Editing a helical minibinder against a SpoU-type methyltransferase domain

The target was a SpoU-type tRNA/rRNA methyltransferase domain-containing protein from candidate phyla bacteria, with this sequence: MNNSPLPKIKRYSKKDGHSYSFGVFPTVDLINKKREHILQVLFHPGLKDTDGVSDLKNLCAKYQIPALYSIAAIEKIAKKENTYAVGVFKKYDVPIRKDQNHVVLVNPSNMGNMGTIIRNMVGFNFYDLAIIGPGADIFDPKVVRSSMGAFFRIRFQYFKSIDEYTSVHKNNIYPFMLDGDKELLLTKFKKPFSMVFGNEGEGLPAYYKKLGQSVYIKHSTKIDSLNLATSVGVGLYIAFDRR

The starting design was a minibinder of 77 residues: NEKLDEEIARLAQRLLELQMRNKDAENNPELKKLQKMYAEAFKRKMDAVKRGDEEAAEKFRKQMIAILKQQIEILEQ

The site on the target ran from a helix carrying K57, N58 and A61, through the loop Q64, I65 and P66, into the strand A67, L68 and Y69, and on to S70, I71 and A72. Target F43 and the N-terminal residues P5 and L6 also contributed. The binder lay against this surface mainly through helices 1 and 3.

All structures here were computed, and every effect on binding was a model's judgement of the interface rather than a measurement. At each step, a script made one edit to the working design, meaning the best design so far, and the variant was compared with it.

Step 1. Scoring of M46L placed its predicted binding level with the working design. Binder M46, on helix 3, had only grazed target E36, and leucine made no steady contact with the target. Exchanging one hydrophobic side chain for another apparently mattered little at the rim of the interface. The edit was not kept.

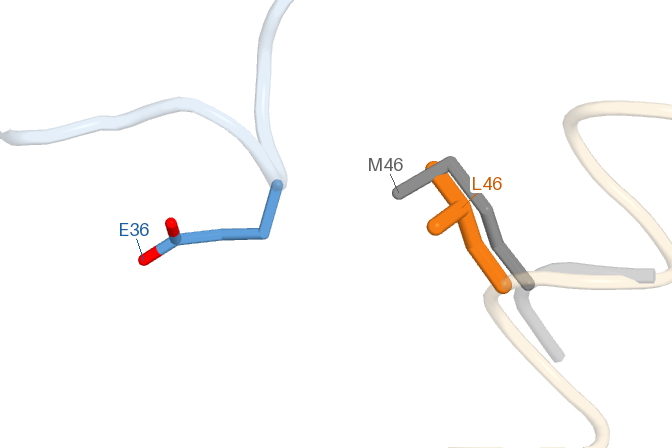
M46L beside target E36, with the old side chain in gray, the new one in orange and target residues in blue. Only one of the repeated predictions is pictured each time, with dashes for its possible hydrogen bonds; the discussion ignores those that don't recur across predictions.

Step 2. The predicted effect of Y38K was much weaker binding. Binder Y38, on helix 3, had hydrogen-bonded to the backbone of target Q64 and rested against P66, whereas lysine merely brushed P66 and A67. Binder D5, Q13 and L16 also lost interactions with target Q64, N58 and F43, respectively. New packing by binder D5 and M46 did not compensate. A flexible, charged chain was probably a poor substitute for a ring lying against proline. Tyrosine stayed.

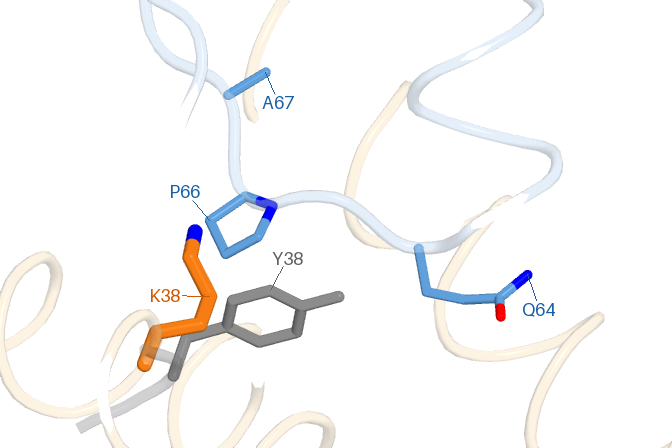
Y38K with target Q64, P66 and A67.

Step 3. As a result of Q35E, predicted affinity decreased. Binder Q35, on helix 3, had packed against target L68, but glutamate made only glancing contact with L68 and L6. The two side chains are nearly the same shape, so the cost plausibly came from placing a charge beside leucines. The edit was dropped.

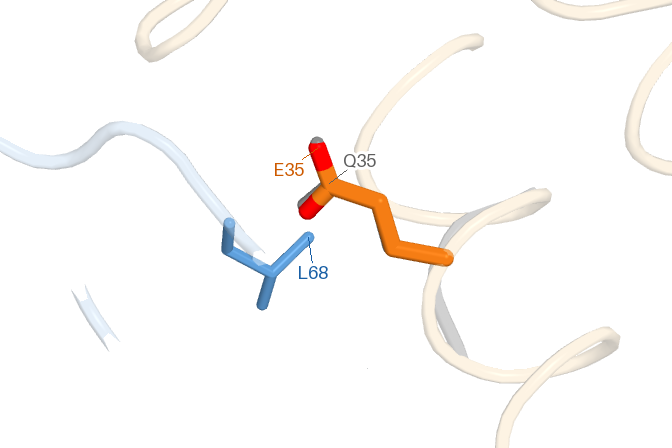
Q35E next to target L68.

Step 4. The M46H variant showed poorer predicted binding. Histidine packed against target E36, which methionine had scarcely reached, so the contacts did not explain the loss. Since leucine had been tolerated, this position may have preferred a hydrophobic side chain for reasons within the binder itself. Methionine remained.

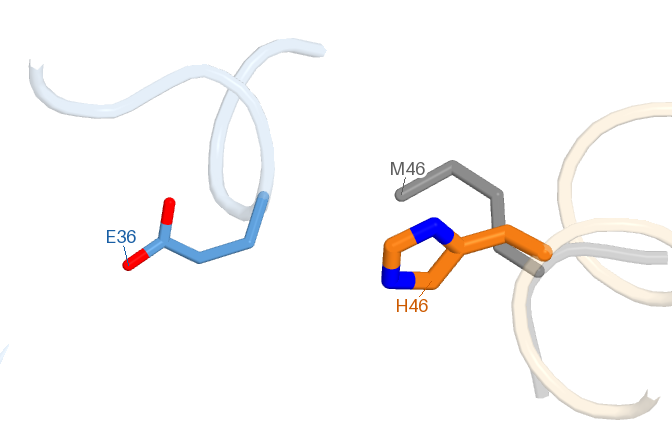
M46H next to target E36.

Step 5. Scoring of I8E put its predicted binding far below that of the working design. Binder I8, on helix 1, had packed against target Q64. With glutamate there, the binder could not be placed on the target with confidence, so no new contacts could be read. One possible reason was the cost of partly burying a carboxylate where a hydrophobic side chain had sat. The edit was discarded.

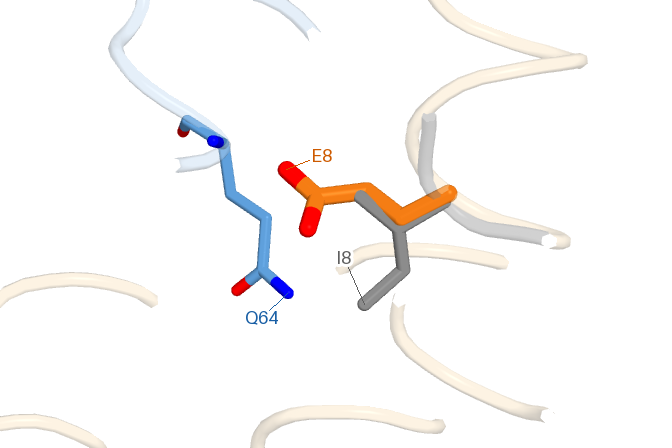
The I8E variant laid onto the earlier design's pose, with target Q64.

Step 6. The expected effect of E40D was that binding became neither stronger nor weaker. Binder E40, on helix 3, had leaned on target P5, and the shorter aspartate did the same. This contact seemed undemanding about side-chain length. The working design was unchanged.

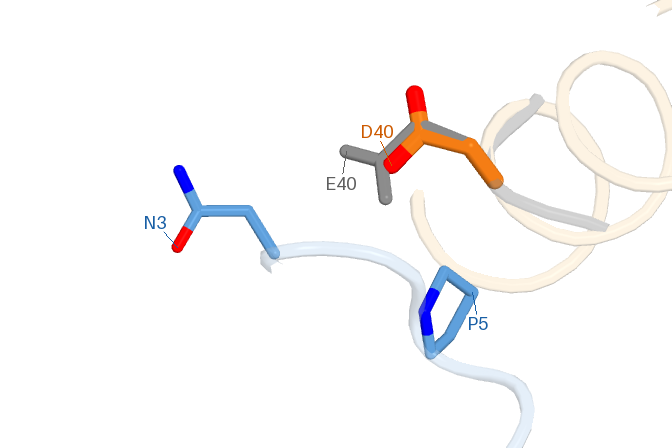
E40D with target N3 and P5.

Step 7. As a result of Y38Q, predicted affinity fell sharply. Glutamine lost the hydrogen bond to the target Q64 backbone and hardly reached P66. Binder D5 again traded its hydrogen bond to Q64 for simple packing, and binder K43 came near the like charge of target K90. Because glutamine is neutral, charge alone could not account for the losses at position 38, and the missing tyrosine was the likelier cause. The edit was set aside.

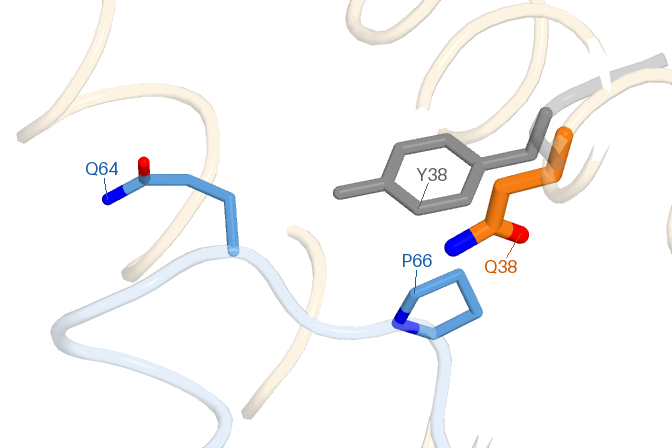
Y38Q with target Q64 and P66.

Step 8. The E40Q variant showed essentially unchanged predicted binding. Glutamine kept the contact with target P5, although binder E26 stopped packing against target I71. Taken with E40D, this suggested that neither the charge nor the exact length of residue 40 mattered much. Glutamate was retained.

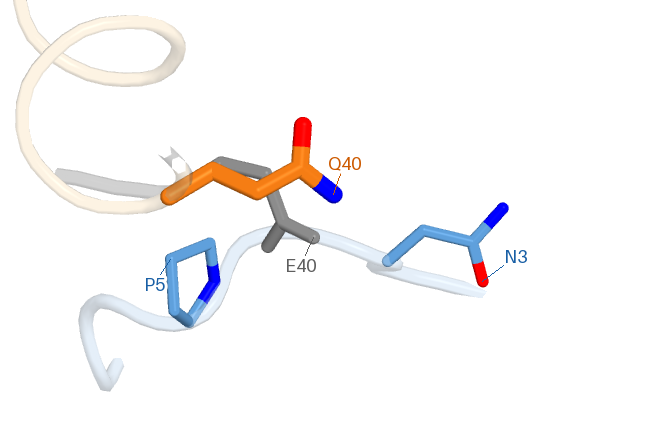
E40Q with target N3 and P5.

Step 9. Scoring of F42S placed its predicted binding about level with the working design. Binder F42, on helix 3, had covered target Q64, I65 and P66. Serine instead hydrogen-bonded to target E75, with the binder in a different pose. The tie therefore compared two arrangements and did not show that phenylalanine was dispensable in the original one. The edit was not adopted.

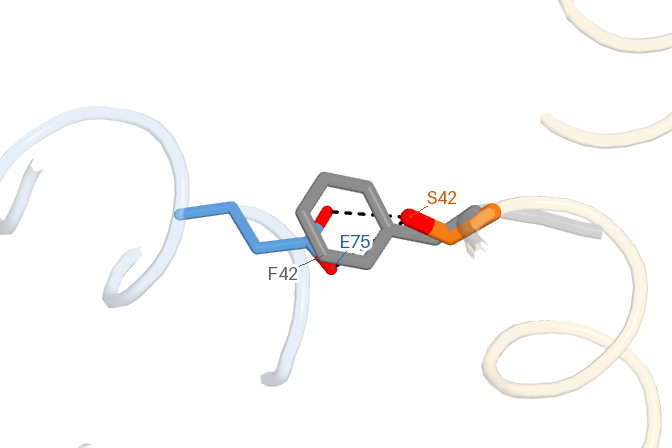
F42S with target E75, the old binder laid onto the new pose.

Step 10. The predicted effect of M20K was much stronger binding. Binder M20, on helix 1, had packed against target Y69. Lysine preserved that contact and added a salt bridge to target D49. Its long hydrocarbon stem could stand in for methionine along the ring while its charged tip reached the acid. That pairing apparently outweighed both the nearby positive charge of target K57 and the loss of packing between binder E26 and target I71. This variant became the working design.

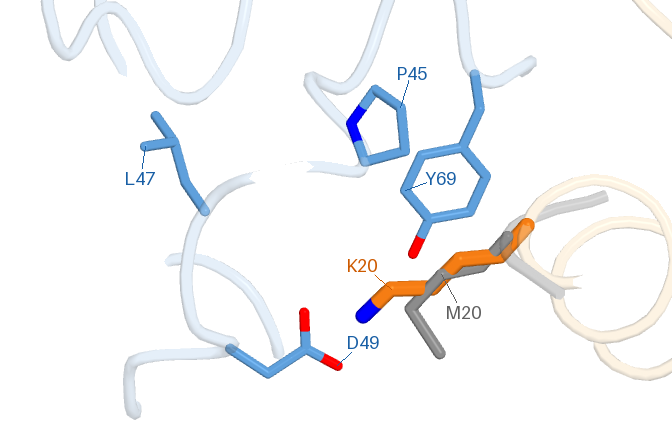
M20K with target P45, L47, D49 and Y69.

Step 11. As a result of M64Q, predicted affinity held steady. Binder M64, on helix 4, had packed against the target residue with the same number, Q64. The new glutamine formed a hydrogen bond to it instead, while binder M46 lost contact with target E36. Polar and nonpolar contacts seemed roughly interchangeable here, and methionine stayed.

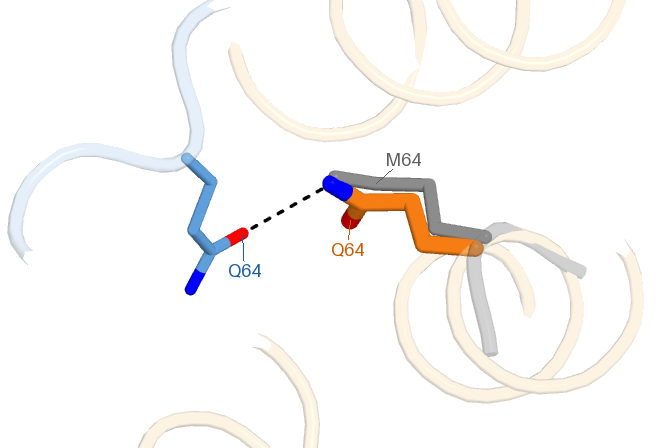
The binder edit M64Q beside target Q64.

Step 12. The L16E variant showed far poorer predicted binding. Binder L16, on helix 1, had sat against the target strand at A67, L68 and Y69. The glutamate variant yielded no reliable placement on the target. A charge was presumably hard to accommodate on this largely nonpolar patch in the middle of the site. The edit was discarded.

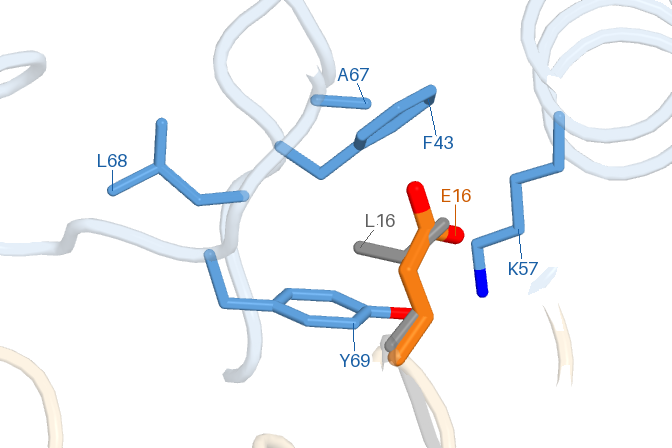
The L16E variant laid onto the earlier design's pose, with target F43, K57, A67, L68 and Y69.

Step 13. Scoring of L16I put its predicted binding far below that of the working design. Where leucine had fitted closely along the strand, isoleucine only skimmed target K57, A67 and Y69. A new contact between binder K43 and target P5 did not make up the difference. Isoleucine has the same volume as leucine but branches nearer the backbone, so the patch appeared to require a particular shape as well as hydrophobicity. Leucine was kept.

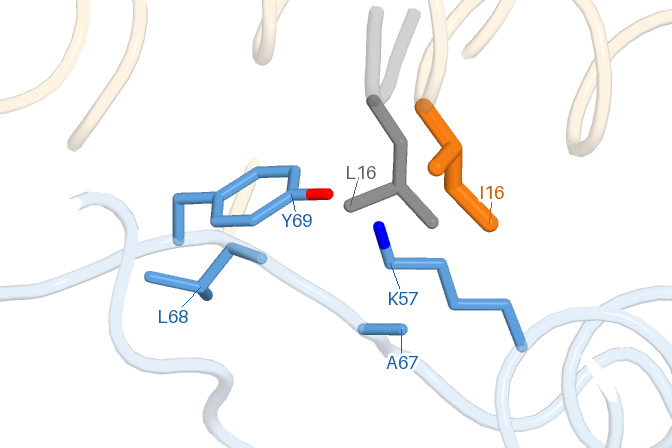
L16I with target K57, A67, L68 and Y69.

Step 14. The computed effect of I8Y was much weaker binding. Tyrosine reached target A61 as well as Q64, but its neighbours on helix 1 paid for it. Binder D5 and Q13 lost their hydrogen bonds to target Q64 and N58, and binder A9 lost contact with A61. The bulky ring probably wedged the helix out of place. Together with I8E, this pointed to a compact aliphatic residue at position 8, and isoleucine remained.

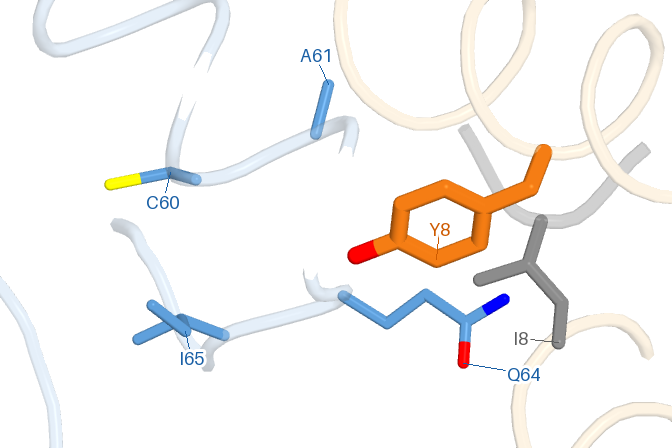
I8Y with target C60, A61, Q64 and I65.

Step 15. As a result of Y38M, predicted affinity dropped steeply. Methionine preserved the packing against target P66 but lacked the hydrogen bond to the Q64 backbone. Binder D5 and Q13 also lost their hydrogen bonds, although D5 now packed against Q64 and binder E26 gained a bond to the target A73 backbone. All three replacements of Y38 had broken both its own bond and that of D5, suggesting that tyrosine helped organize the contacts around Q64. The edit was dropped.

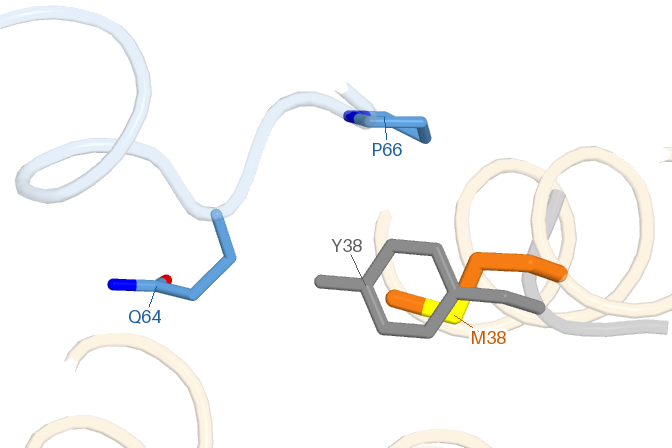
Y38M with target Q64 and P66.

Step 16. The A9I variant showed poorer predicted binding. Binder A9, on helix 1, had fitted against target A61. Isoleucine instead met target L6 and P66, with the binder in another pose. The close approach between two alanines may have left no room for a branched side chain. Alanine stayed.

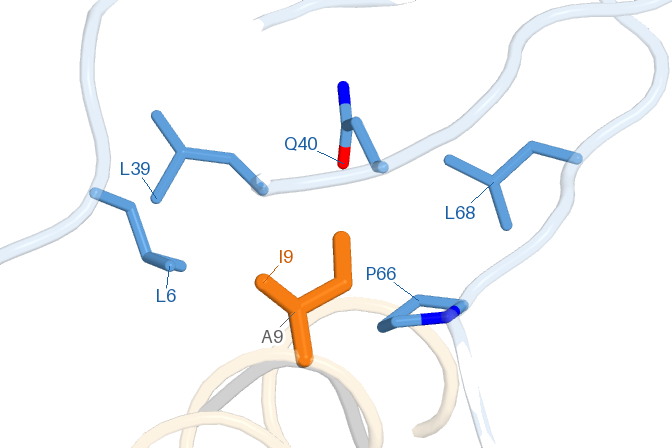
A9I with target L6, L39, Q40, P66 and L68, the old binder laid onto the new pose.

Step 17. Scoring of A12I placed its predicted binding above that of the working design. Binder A12, on helix 1, had made no lasting target contact, whereas isoleucine packed against target A61 and Q64. Binder Q19 and E26 gained packing on target Y69 and I71, while binder M46 lost its contact with E36. The substitution matched the previous one, but here the added bulk seemed to fill an empty space. The edit was carried forward into the working design.

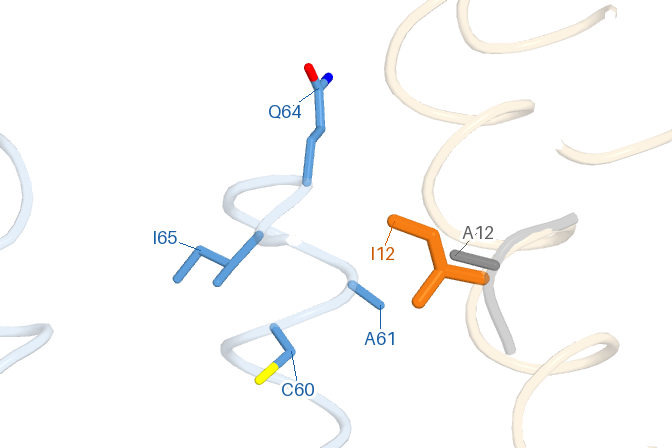
A12I with target C60, A61, Q64 and I65.

Step 18. The expected effect of Q13N was little change in binding. Binder Q13, on helix 1, had hydrogen-bonded to target N58 and packed against A61. The shorter asparagine only brushed K57, N58 and A61. The tie suggested that the bond to N58 contributed little by itself, so its loss probably did not explain the earlier large drops. Glutamine was retained.

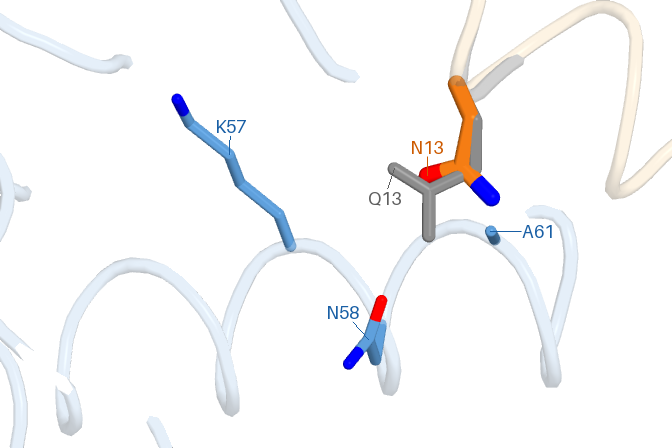
Q13N with target K57, N58 and A61.

The best design overall carried A12I/M20K. It was predicted to bind far better than the starting design, and its interface was modelled with confidence. Its sequence was: NEKLDEEIARLIQRLLELQKRNKDAENNPELKKLQKMYAEAFKRKMDAVKRGDEEAAEKFRKQMIAILKQQIEILEQ

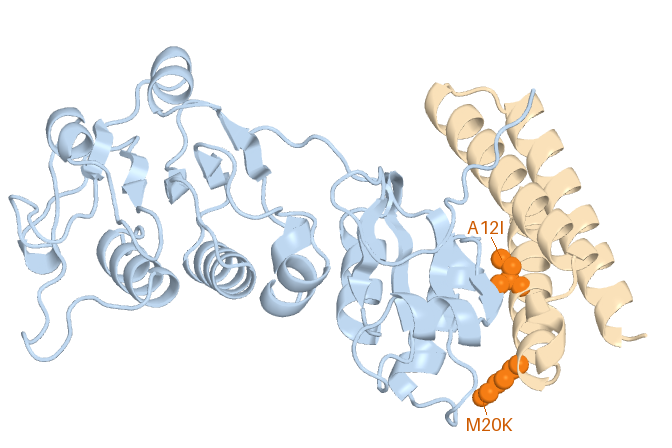
The final complex, with the target in pale blue, the binder in pale orange and the side chains that differ from the start as orange spheres.

The predictions favored an interface carried by binder positions 8, 12, 16, 20 and 38. Isoleucines at 8 and 12 lay against target Q64, with I12 also covering A61, and a small alanine at 9 suited the close approach to A61. Position 16 called for leucine on the strand from target A67 to Y69. Lysine at 20 combined packing on target Y69 with a salt bridge to D49. Position 38 called for tyrosine, with a ring for target P66 and a hydrogen bond for the Q64 backbone. Binder Q19 and E26 bonded to the target from Y69 to A72, and binder D5 and K45 to Q64, but these residues were never varied.

The predictions disfavored glutamate at binder positions 8, 16 and 35, a large ring at 8, added bulk at 9, isoleucine at 16, histidine at 46 and every tested replacement of Y38. Positions 13, 40 and 64 tolerated the changes tried without gaining from them. Overall, the computed results favored preserving the close fit at the centre of the site while adding hydrophobic bulk where there was room and a charge where an opposite one lay within reach.